The target is vertebrate S100 calcium binding protein, beta (neural).

Target sequence: MTDLETSMATIIAVFHKYAEREGDKHKLKKSELKDLINDELPNLLGHVKDQATLDGLMESLDADGDAECDFQEFMTFVTMVTICCHEF

Starting binder: SPSSSSMSDAELERLAKIFVALAAVNVFYFAMDPDADEKNFKTADKTIDIQIKYLEKKNENGSEKVKEAIKALKDLKKLAKKIWKAKKAAAN

The two are predicted to dock like this:
Amino acid sequence: MTDLETSMATIIAVFHKYAEREGDKHKLKKSELKDLINDELPNLLGHVKDQATLDGLMESLDADGDAECDFQEFMTFVTMVTICCHEF
Amino acid sequence: SPSSSSMSDAELERLAKIFVALAAVNVFYFAMDPDADEKNFKTADKTIDIQIKYLEKKNENGSEKVKEAIKALKDLKKLAKKIWKAKKAAAN
């Protein structure tokens, strides 16, 4: 497996590690997403200078108001955080 | 024309590679999910659009590596649409 393939598998595994804790095993509750961010992305959060921006990104993921995040919405979040980190 | 971030071509090229990888895993997960629905397709499609638009905006110097990444992202959008059409056909 290449480093890229390993990284892709890791992203999927991390998502399921937190999503499988409670409820729908294919969706992240808001609390599970916060845990994932705090435990798995502490260094990326250190590159985001504006906490209000990060909070806004998290709120935007809940467009349908069910307080749950599927894998595609998680990948949207990762994309937006990556952009924010690169802007600063 | 000025850029808000003054991003170097090398930095942008690394970001473009990251975007292709994120899009690839997103489409792969969508493909493997037997319960994936139209919302899942549209969310993946929109995320790839965000990636393309950002790279197009920032590629002020016309980096060929960034252009190649944009093409790869556009190809992943087409693949996701083909997968969604196949999933809809199989559900009937």

All structures and binding effects here are computed rather than measured, and may be mistaken.

## Design 1: S4K and L22I

The binder's loop residue Ser4 grazes target Glu87, while Leu22, in its first helix, rests against target Met75 and Val78. Should S4K with L22I be avoided?

Yes, predicted binding drops sharply, and no reliable pose emerges. Isoleucine branches next to the backbone and may fit this greasy patch poorly, though the lysine could also contribute.

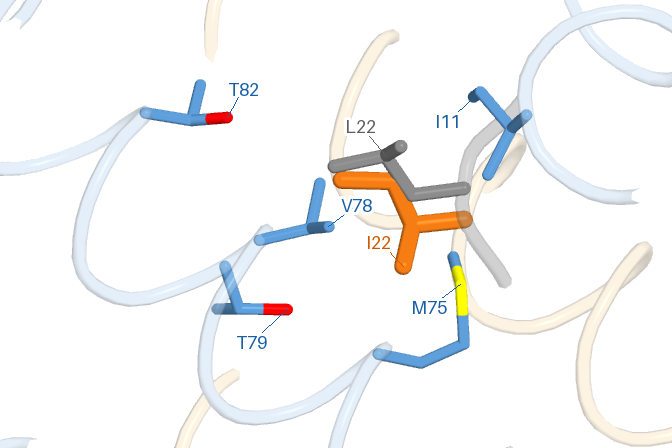
L22I near target Met75 and Val78, with the old side chain gray, the new one orange and target residues blue. Each close-up shows one of several predicted models, with close polar atoms joined by dashes; the text counts only contacts that most of the models share.

## Design 2: V25A, M32E and T43I

In the binder's first helix, Val25 touches target Met8, Ile12 and Met75, and Met32 has no lasting partner. Second-helix Thr43 meets target Gln72 and Glu73. Do V25A, M32E and T43I make the binder less effective?

Yes, far less in the prediction. With size, charge and polarity changing together and no dependable complex to inspect, the cause is unresolved.

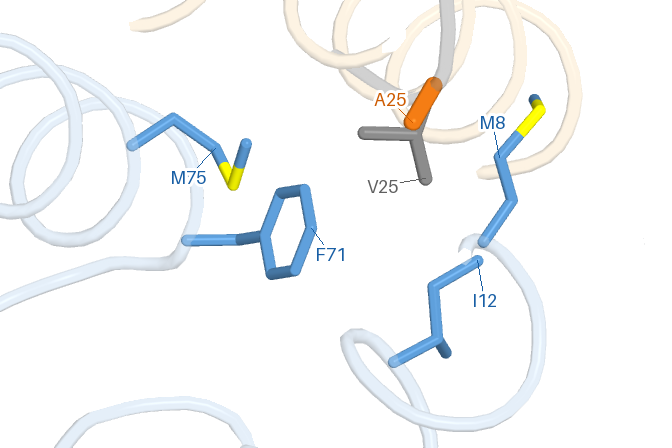
V25A overlaid on the earlier pose, near target Met8, Ile12 and Met75.

## Design 3: A24I and T43N

Binder Ala24 brushes target Met8, and Thr43 lies against target Gln72 and Glu73. Are A24I and T43N a keep, a cut or a toss-up?

Cut; modelled binding is much worse and the placement uncertain. Isoleucine may crowd target Met8, or asparagine may fit less snugly than threonine.

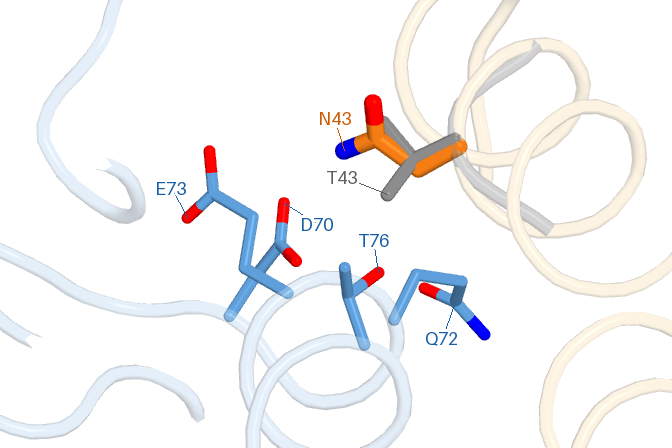
T43N overlaid on the earlier pose, near target Gln72 and Glu73.

## Design 4: V25A and A80L

Binder Val25 contacts target Met8, Ile12 and Met75; Ala80, in the third helix, has no steady partner. Should V25A with A80L be avoided?

No, predicted binding rises greatly, and this becomes the running best. Ala25 meets target Met8 and Ile11, binder Ala24 settles against that same methionine, and Leu80 stays off the interface. Hydrogen bonds to target Gln72 and Glu87, from binder Asn26 and Tyr54, disappear. The smaller alanine may let the helix seat better, while leucine might steady the fold. Evidently V25A alone need not cause Design 2's collapse.

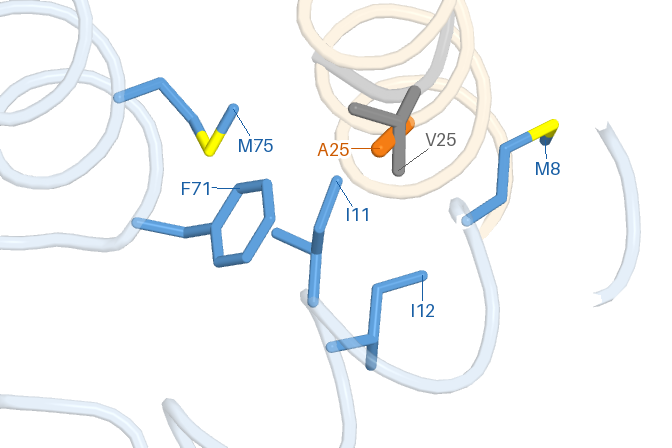
V25A near target Met8, Ile11 and Ile12.

## Design 5: I18V and N26R

In the running best, first-helix Ile18 leans on target Phe88, and Asn26 on target Met75. Do I18V and N26R weaken the binder?

Yes, severely, according to a prediction that finds no convincing pose. A long, charged arginine may be awkward beside methionine, and valine offers less nonpolar surface.

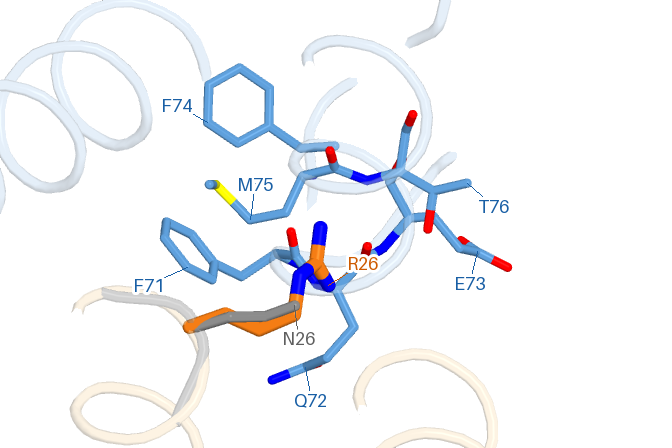
N26R overlaid on the earlier pose, near target Gln72 and Met75.

## Design 6: A25V and K39R

Binder Ala25 touches target Met8 and Ile11, and second-helix Lys39 forms salt bridges with target Asp70 and Glu73. What is the call on A25V with K39R?

Cut; computed binding worsens. Arginine preserves both bridges, and valine adds target Ile12 and Met75, but binder Ala24 loses target Met8 and Phe19 loses target Thr79. Valine may prop the helix away, consistent with Design 4, although neither comparison isolates it.

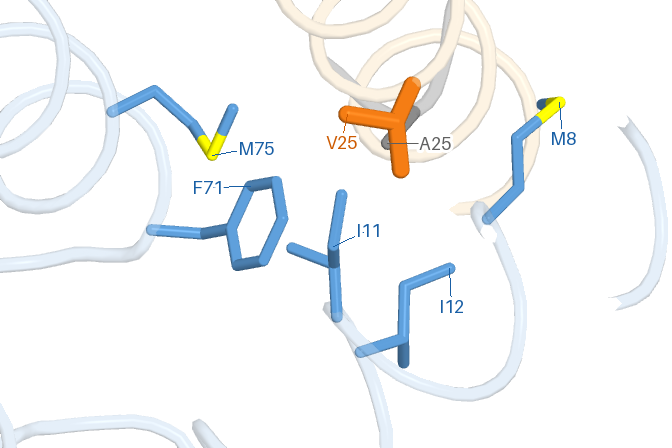
A25V near target Met8, Ile11, Ile12 and Met75.

## Design 7: L15F, F28Y and S63D

In the binder's first helix, Leu15 skims target Thr82, and Phe28 covers target Met8 and Ile12. Loop residue Ser63 makes no stable contact. Should L15F, F28Y and S63D be avoided?

No, predicted binding improves, and all three join the running best. Phe15 rests on target Thr82 and His86, Tyr28 retains its predecessor's partners, and Asp63 still has none. The broader ring at 15 plausibly helps, though credit is shared. The gain comes despite binder Lys58 approaching the like-charged target Lys49.

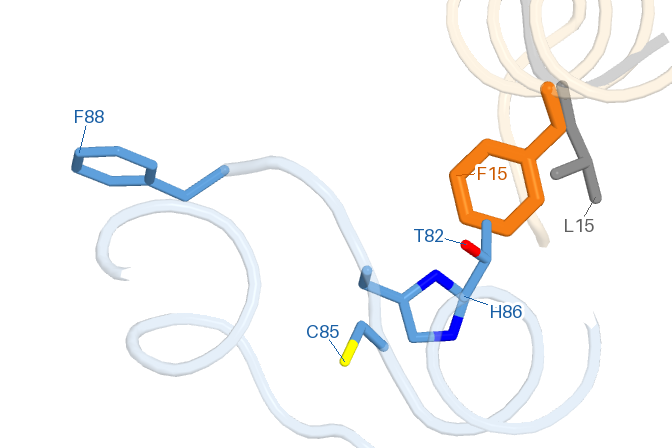
L15F near target Thr82 and His86.

## Design 8: M7S and A25W

The binder's loop residue Met7 just reaches target His86, while Ala25 nestles against target Met8 and Ile11. Do M7S and A25W make the binder less effective?

Yes, predicted binding falls steeply, leaving no trustworthy pose. Tryptophan probably overfills a spot where alanine fits, though M7S is not tested separately.

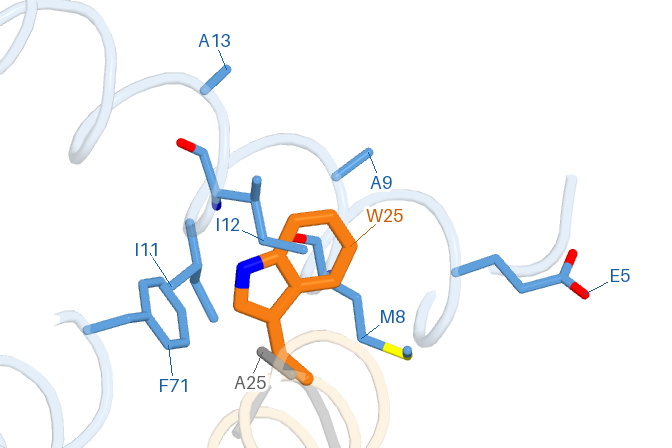
A25W overlaid on the earlier pose, near target Met8, Ile11 and Ile12.

## Design 9: E11Q and Y54Q

The binder's first-helix Glu11 hydrogen-bonds to target His86 and the backbone of Glu87. Second-helix Tyr54 lies on target Ile83. Keep, cut or indifferent on E11Q with Y54Q?

Indifferent; modelled binding is about level, so the running best stands. Gln54 still meets target Ile83, Gln11 only grazes target Glu87 and Phe88, and binder Arg14 loses its salt bridge to target Glu87. These polar links may be worth little because water competes for them, or the swaps may offset each other.

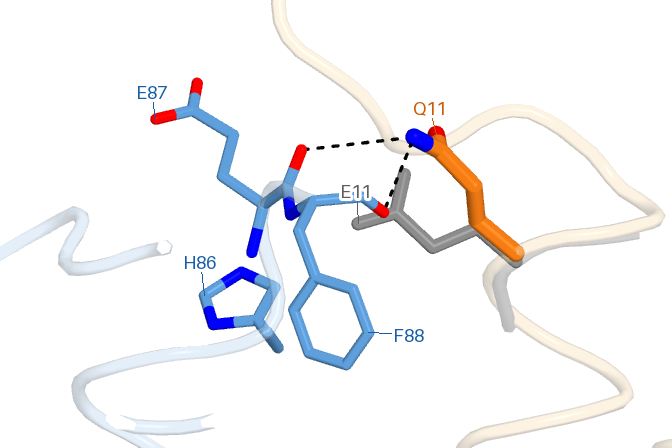
E11Q near target His86, Glu87 and Phe88.

## Design 10: V20F and F30N

Two first-helix binder residues make only glancing contact: Val20 with target Leu4, and Phe30 with target Gln72. Should V20F with F30N be avoided?

Yes, predicted binding plunges and the pose is unresolved. Such light contacts do not explain the loss; the swaps may disturb the binder's own packing.

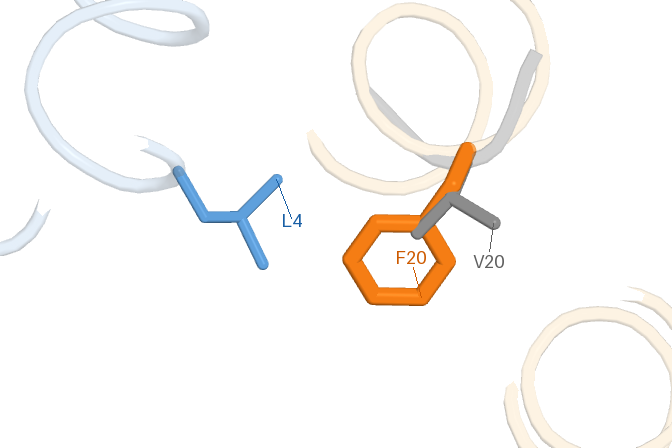
V20F overlaid on the earlier pose, near target Leu4.

## Design 11: F15L, F19L and T43I

Binder Phe15 contacts target Thr82 and His86, Phe19 spans target Thr79, Thr82 and Ile83, and Thr43 meets target Gln72 and Glu73. Do F15L, F19L and T43I weaken the binder?

Yes, computed binding declines, though the complex holds. Leu15 retains only target His86, and Leu19 scarcely reaches the two threonines. Ile43 preserves its partners, while binder Thr47 loses packing against target Thr76 and Arg14 loses target Glu87. Binder Asn26 and Tyr54 gain hydrogen bonds, but these apparently fail to compensate. Leucines likely cover this stretch less fully than aromatic rings.

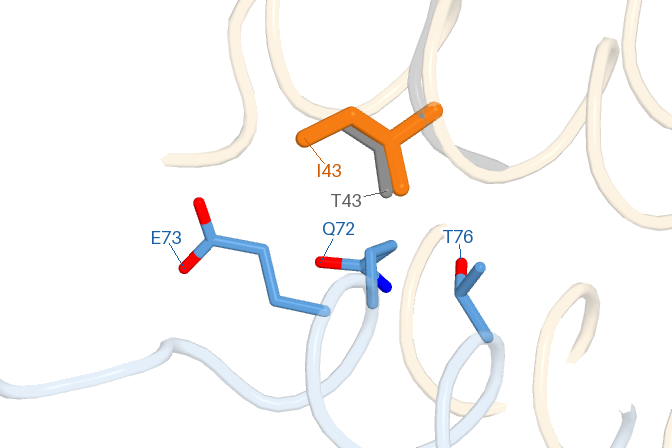
T43I near target Gln72, Glu73 and Thr76.

## Design 12: E11I and Y29N

Binder Glu11 hydrogen-bonds to target His86 and Glu87. First-helix Tyr29 sits against target Ile12, His16 and Phe71, hydrogen-bonding to the histidine. What is the call on E11I with Y29N?

Cut; predicted binding is far poorer, with no credible pose. Design 9 tolerates losing Glu11's bonds, so suspicion falls on asparagine, which lacks tyrosine's reach and ring.

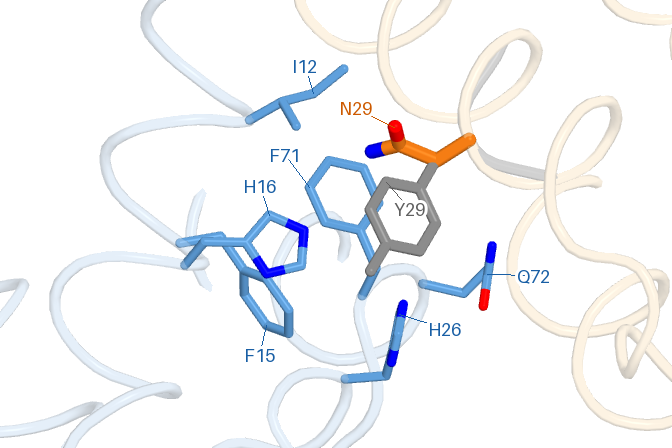
Y29N overlaid on the earlier pose, near target Ile12, His16 and Phe71.

## Design 13: L22Y, N26Q and N40D

Binder Leu22 and Asn26 both touch target Met75, and Leu22 also meets target Val78. Second-helix Asn40 hydrogen-bonds to target Asp70 and Gln72. Should L22Y, N26Q and N40D be avoided?

Yes, modelled binding drops heavily and no clear complex forms. Two larger side chains may crowd target Met75, and aspartate would bring negative charge toward target Asp70.

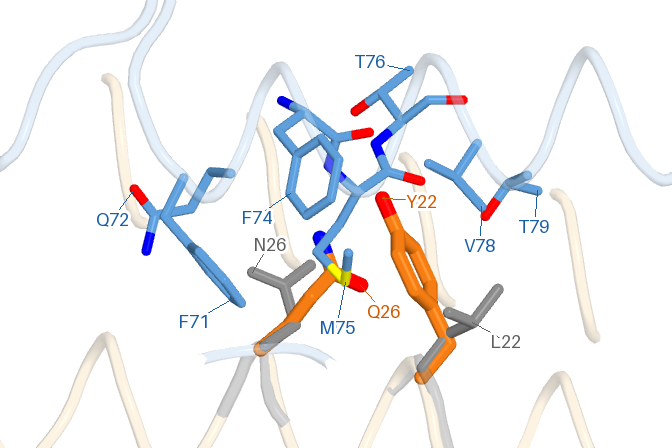
L22Y and N26Q overlaid on the earlier pose, near target Gln72, Met75 and Val78.

## Design 14: F19K, Y29V and N40S

Binder Phe19 covers target Thr79, Thr82 and Ile83; Tyr29 meets target Ile12, His16 and Phe71; Asn40 bonds to target Asp70 and Gln72. Do F19K, Y29V and N40S make the binder less effective?

Yes, much less in the prediction, which cannot place it reliably. Two aromatic rings vanish, and serine may be too short to replace asparagine's bonds; any could be responsible.

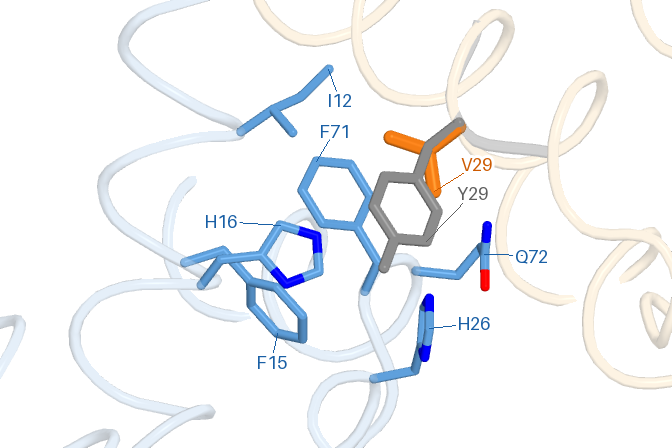
Y29V overlaid on the earlier pose, near target Ile12, His16 and Phe71.

## Design 15: R14K, F19A and L22F

Binder Arg14 pairs with target Glu87, Phe19 rests on target Thr79, Thr82 and Ile83, and Leu22 on target Met75 and Val78. Keep, cut or indifferent on R14K, F19A and L22F?

Cut; computed binding is far worse and the pose doubtful. Lysine conserves the charge, so the likelier problems are a gap at 19 and a poorly fitting ring at 22.

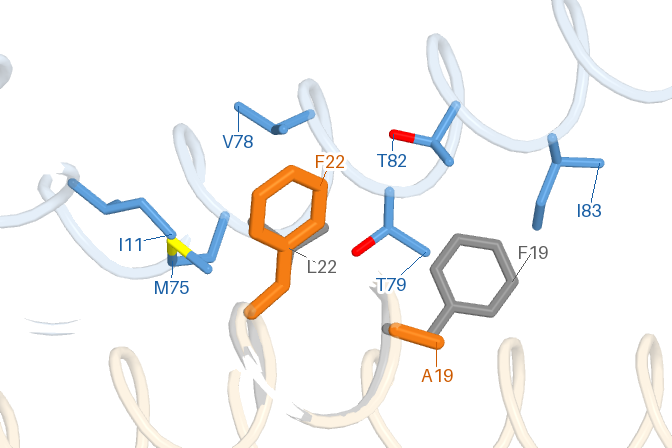
L22F and F19A near target Met75, Val78, Thr79 and Ile83.

## Design 16: A21F and I50H

The binder's first-helix Ala21 lightly touches target Leu4, Ser7, Met8 and Ile11. Second-helix Ile50 brushes target Thr79 and Ile83. Should A21F with I50H be avoided?

Yes, predicted binding falls a long way, without a settled pose. Alanine's close neighbours probably leave little room for a ring, and histidine may disrupt nonpolar packing.

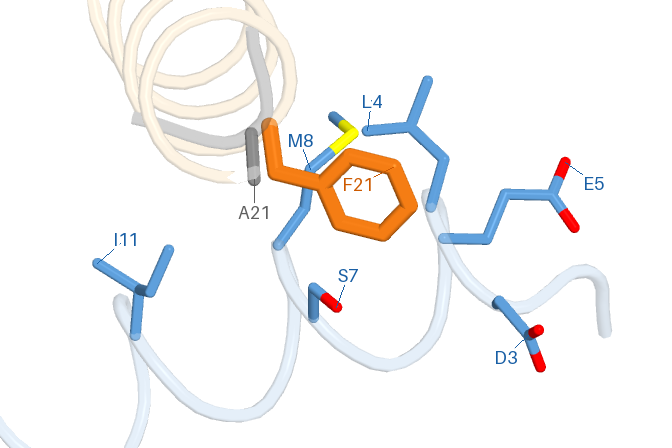
A21F overlaid on the earlier pose, near target Leu4, Ser7, Met8 and Ile11.

## Design 17: I18L, F19M and Y54R

Binder Ile18 now skims target Thr82, Phe19 spans target Thr79, Thr82 and Ile83, and Tyr54 also touches that isoleucine. Do I18L, F19M and Y54R weaken the binder?

Yes, markedly in the model, and the placement becomes unreliable. Flexible methionine may not replace a flat ring. Glutamine is tolerated at 54 in Design 9, but arginine's charge may suit target Ile83 less well.

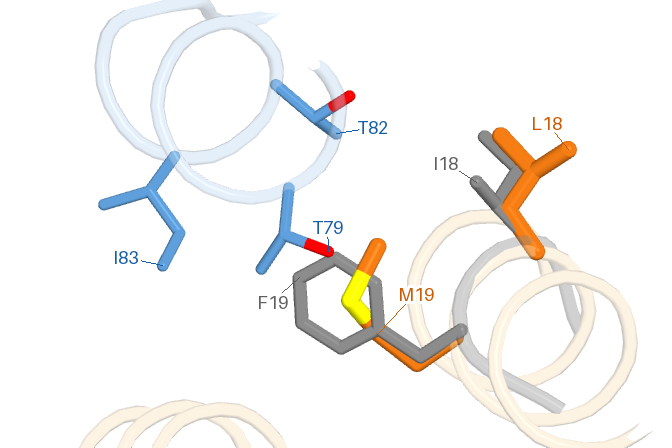
F19M and I18L overlaid on the earlier pose, near target Thr79, Thr82 and Ile83.

## Design 18: R14F and Y29Q

Binder Arg14 forms a salt bridge with target Glu87, while Tyr29 engages target Ile12, His16 and Phe71. What is the call on R14F with Y29Q?

Cut; predicted binding deteriorates greatly, with no dependable pose. The bridge seems dispensable in Design 9, which points toward the missing tyrosine. Every replacement at 29 fares badly, though always alongside other swaps.

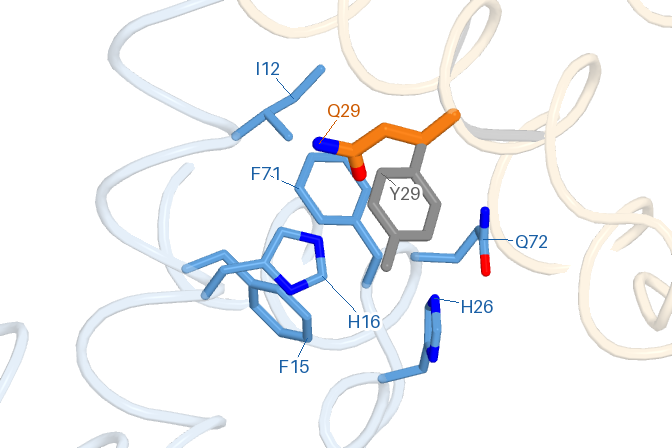
Y29Q overlaid on the earlier pose, near target Ile12, His16 and Phe71.

## What the target wants

The overall best is Design 7, carrying L15F, V25A, F28Y, S63D and A80L. It is predicted to bind far better than the starting binder.

Final sequence: SPSSSSMSDAELERFAKIFVALAAANVYYFAMDPDADEKNFKTADKTIDIQIKYLEKKNENGDEKVKEAIKALKDLKKLLKKIWKAKKAAAN

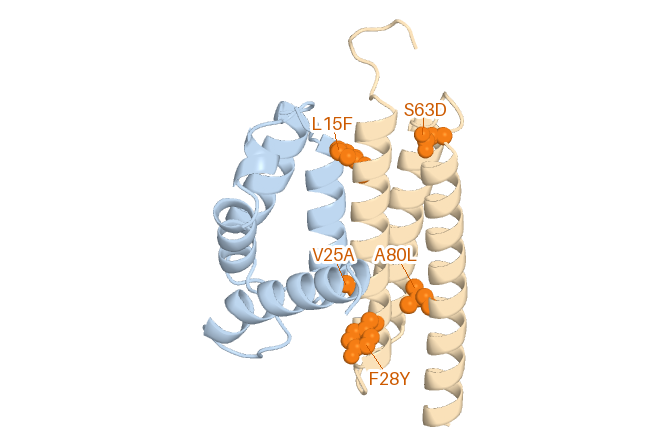
The final complex, with the target pale blue, the binder pale orange and side chains that differ from the start as orange spheres.

The predictions favor a first helix that mixes broad rings with small side chains. Binder Phe15 and Phe19 cover the target from Thr79 to His86, Leu22 fits against target Met75 and Val78, and Tyr28 and Tyr29 cover target Met8, Ile12, His16 and Phe71. Alanines at binder positions 21, 24 and 25 appear to allow close approach around target Met8.

The best model's second helix is more polar. Binder Lys39 offers positive charge to target Asp70 and Glu73, while Asn40, Thr47 and Gln51 hydrogen-bond to target Asp70, Gln72, Thr76 and Thr79. Polar links to target His86 and Glu87 look more negotiable.

The predictions disfavor enlarging those alanines, replacing the rings at binder positions 19 and 29, or altering Leu22 or Asn26. Because swaps always come in groups, each of these preferences remains an inference.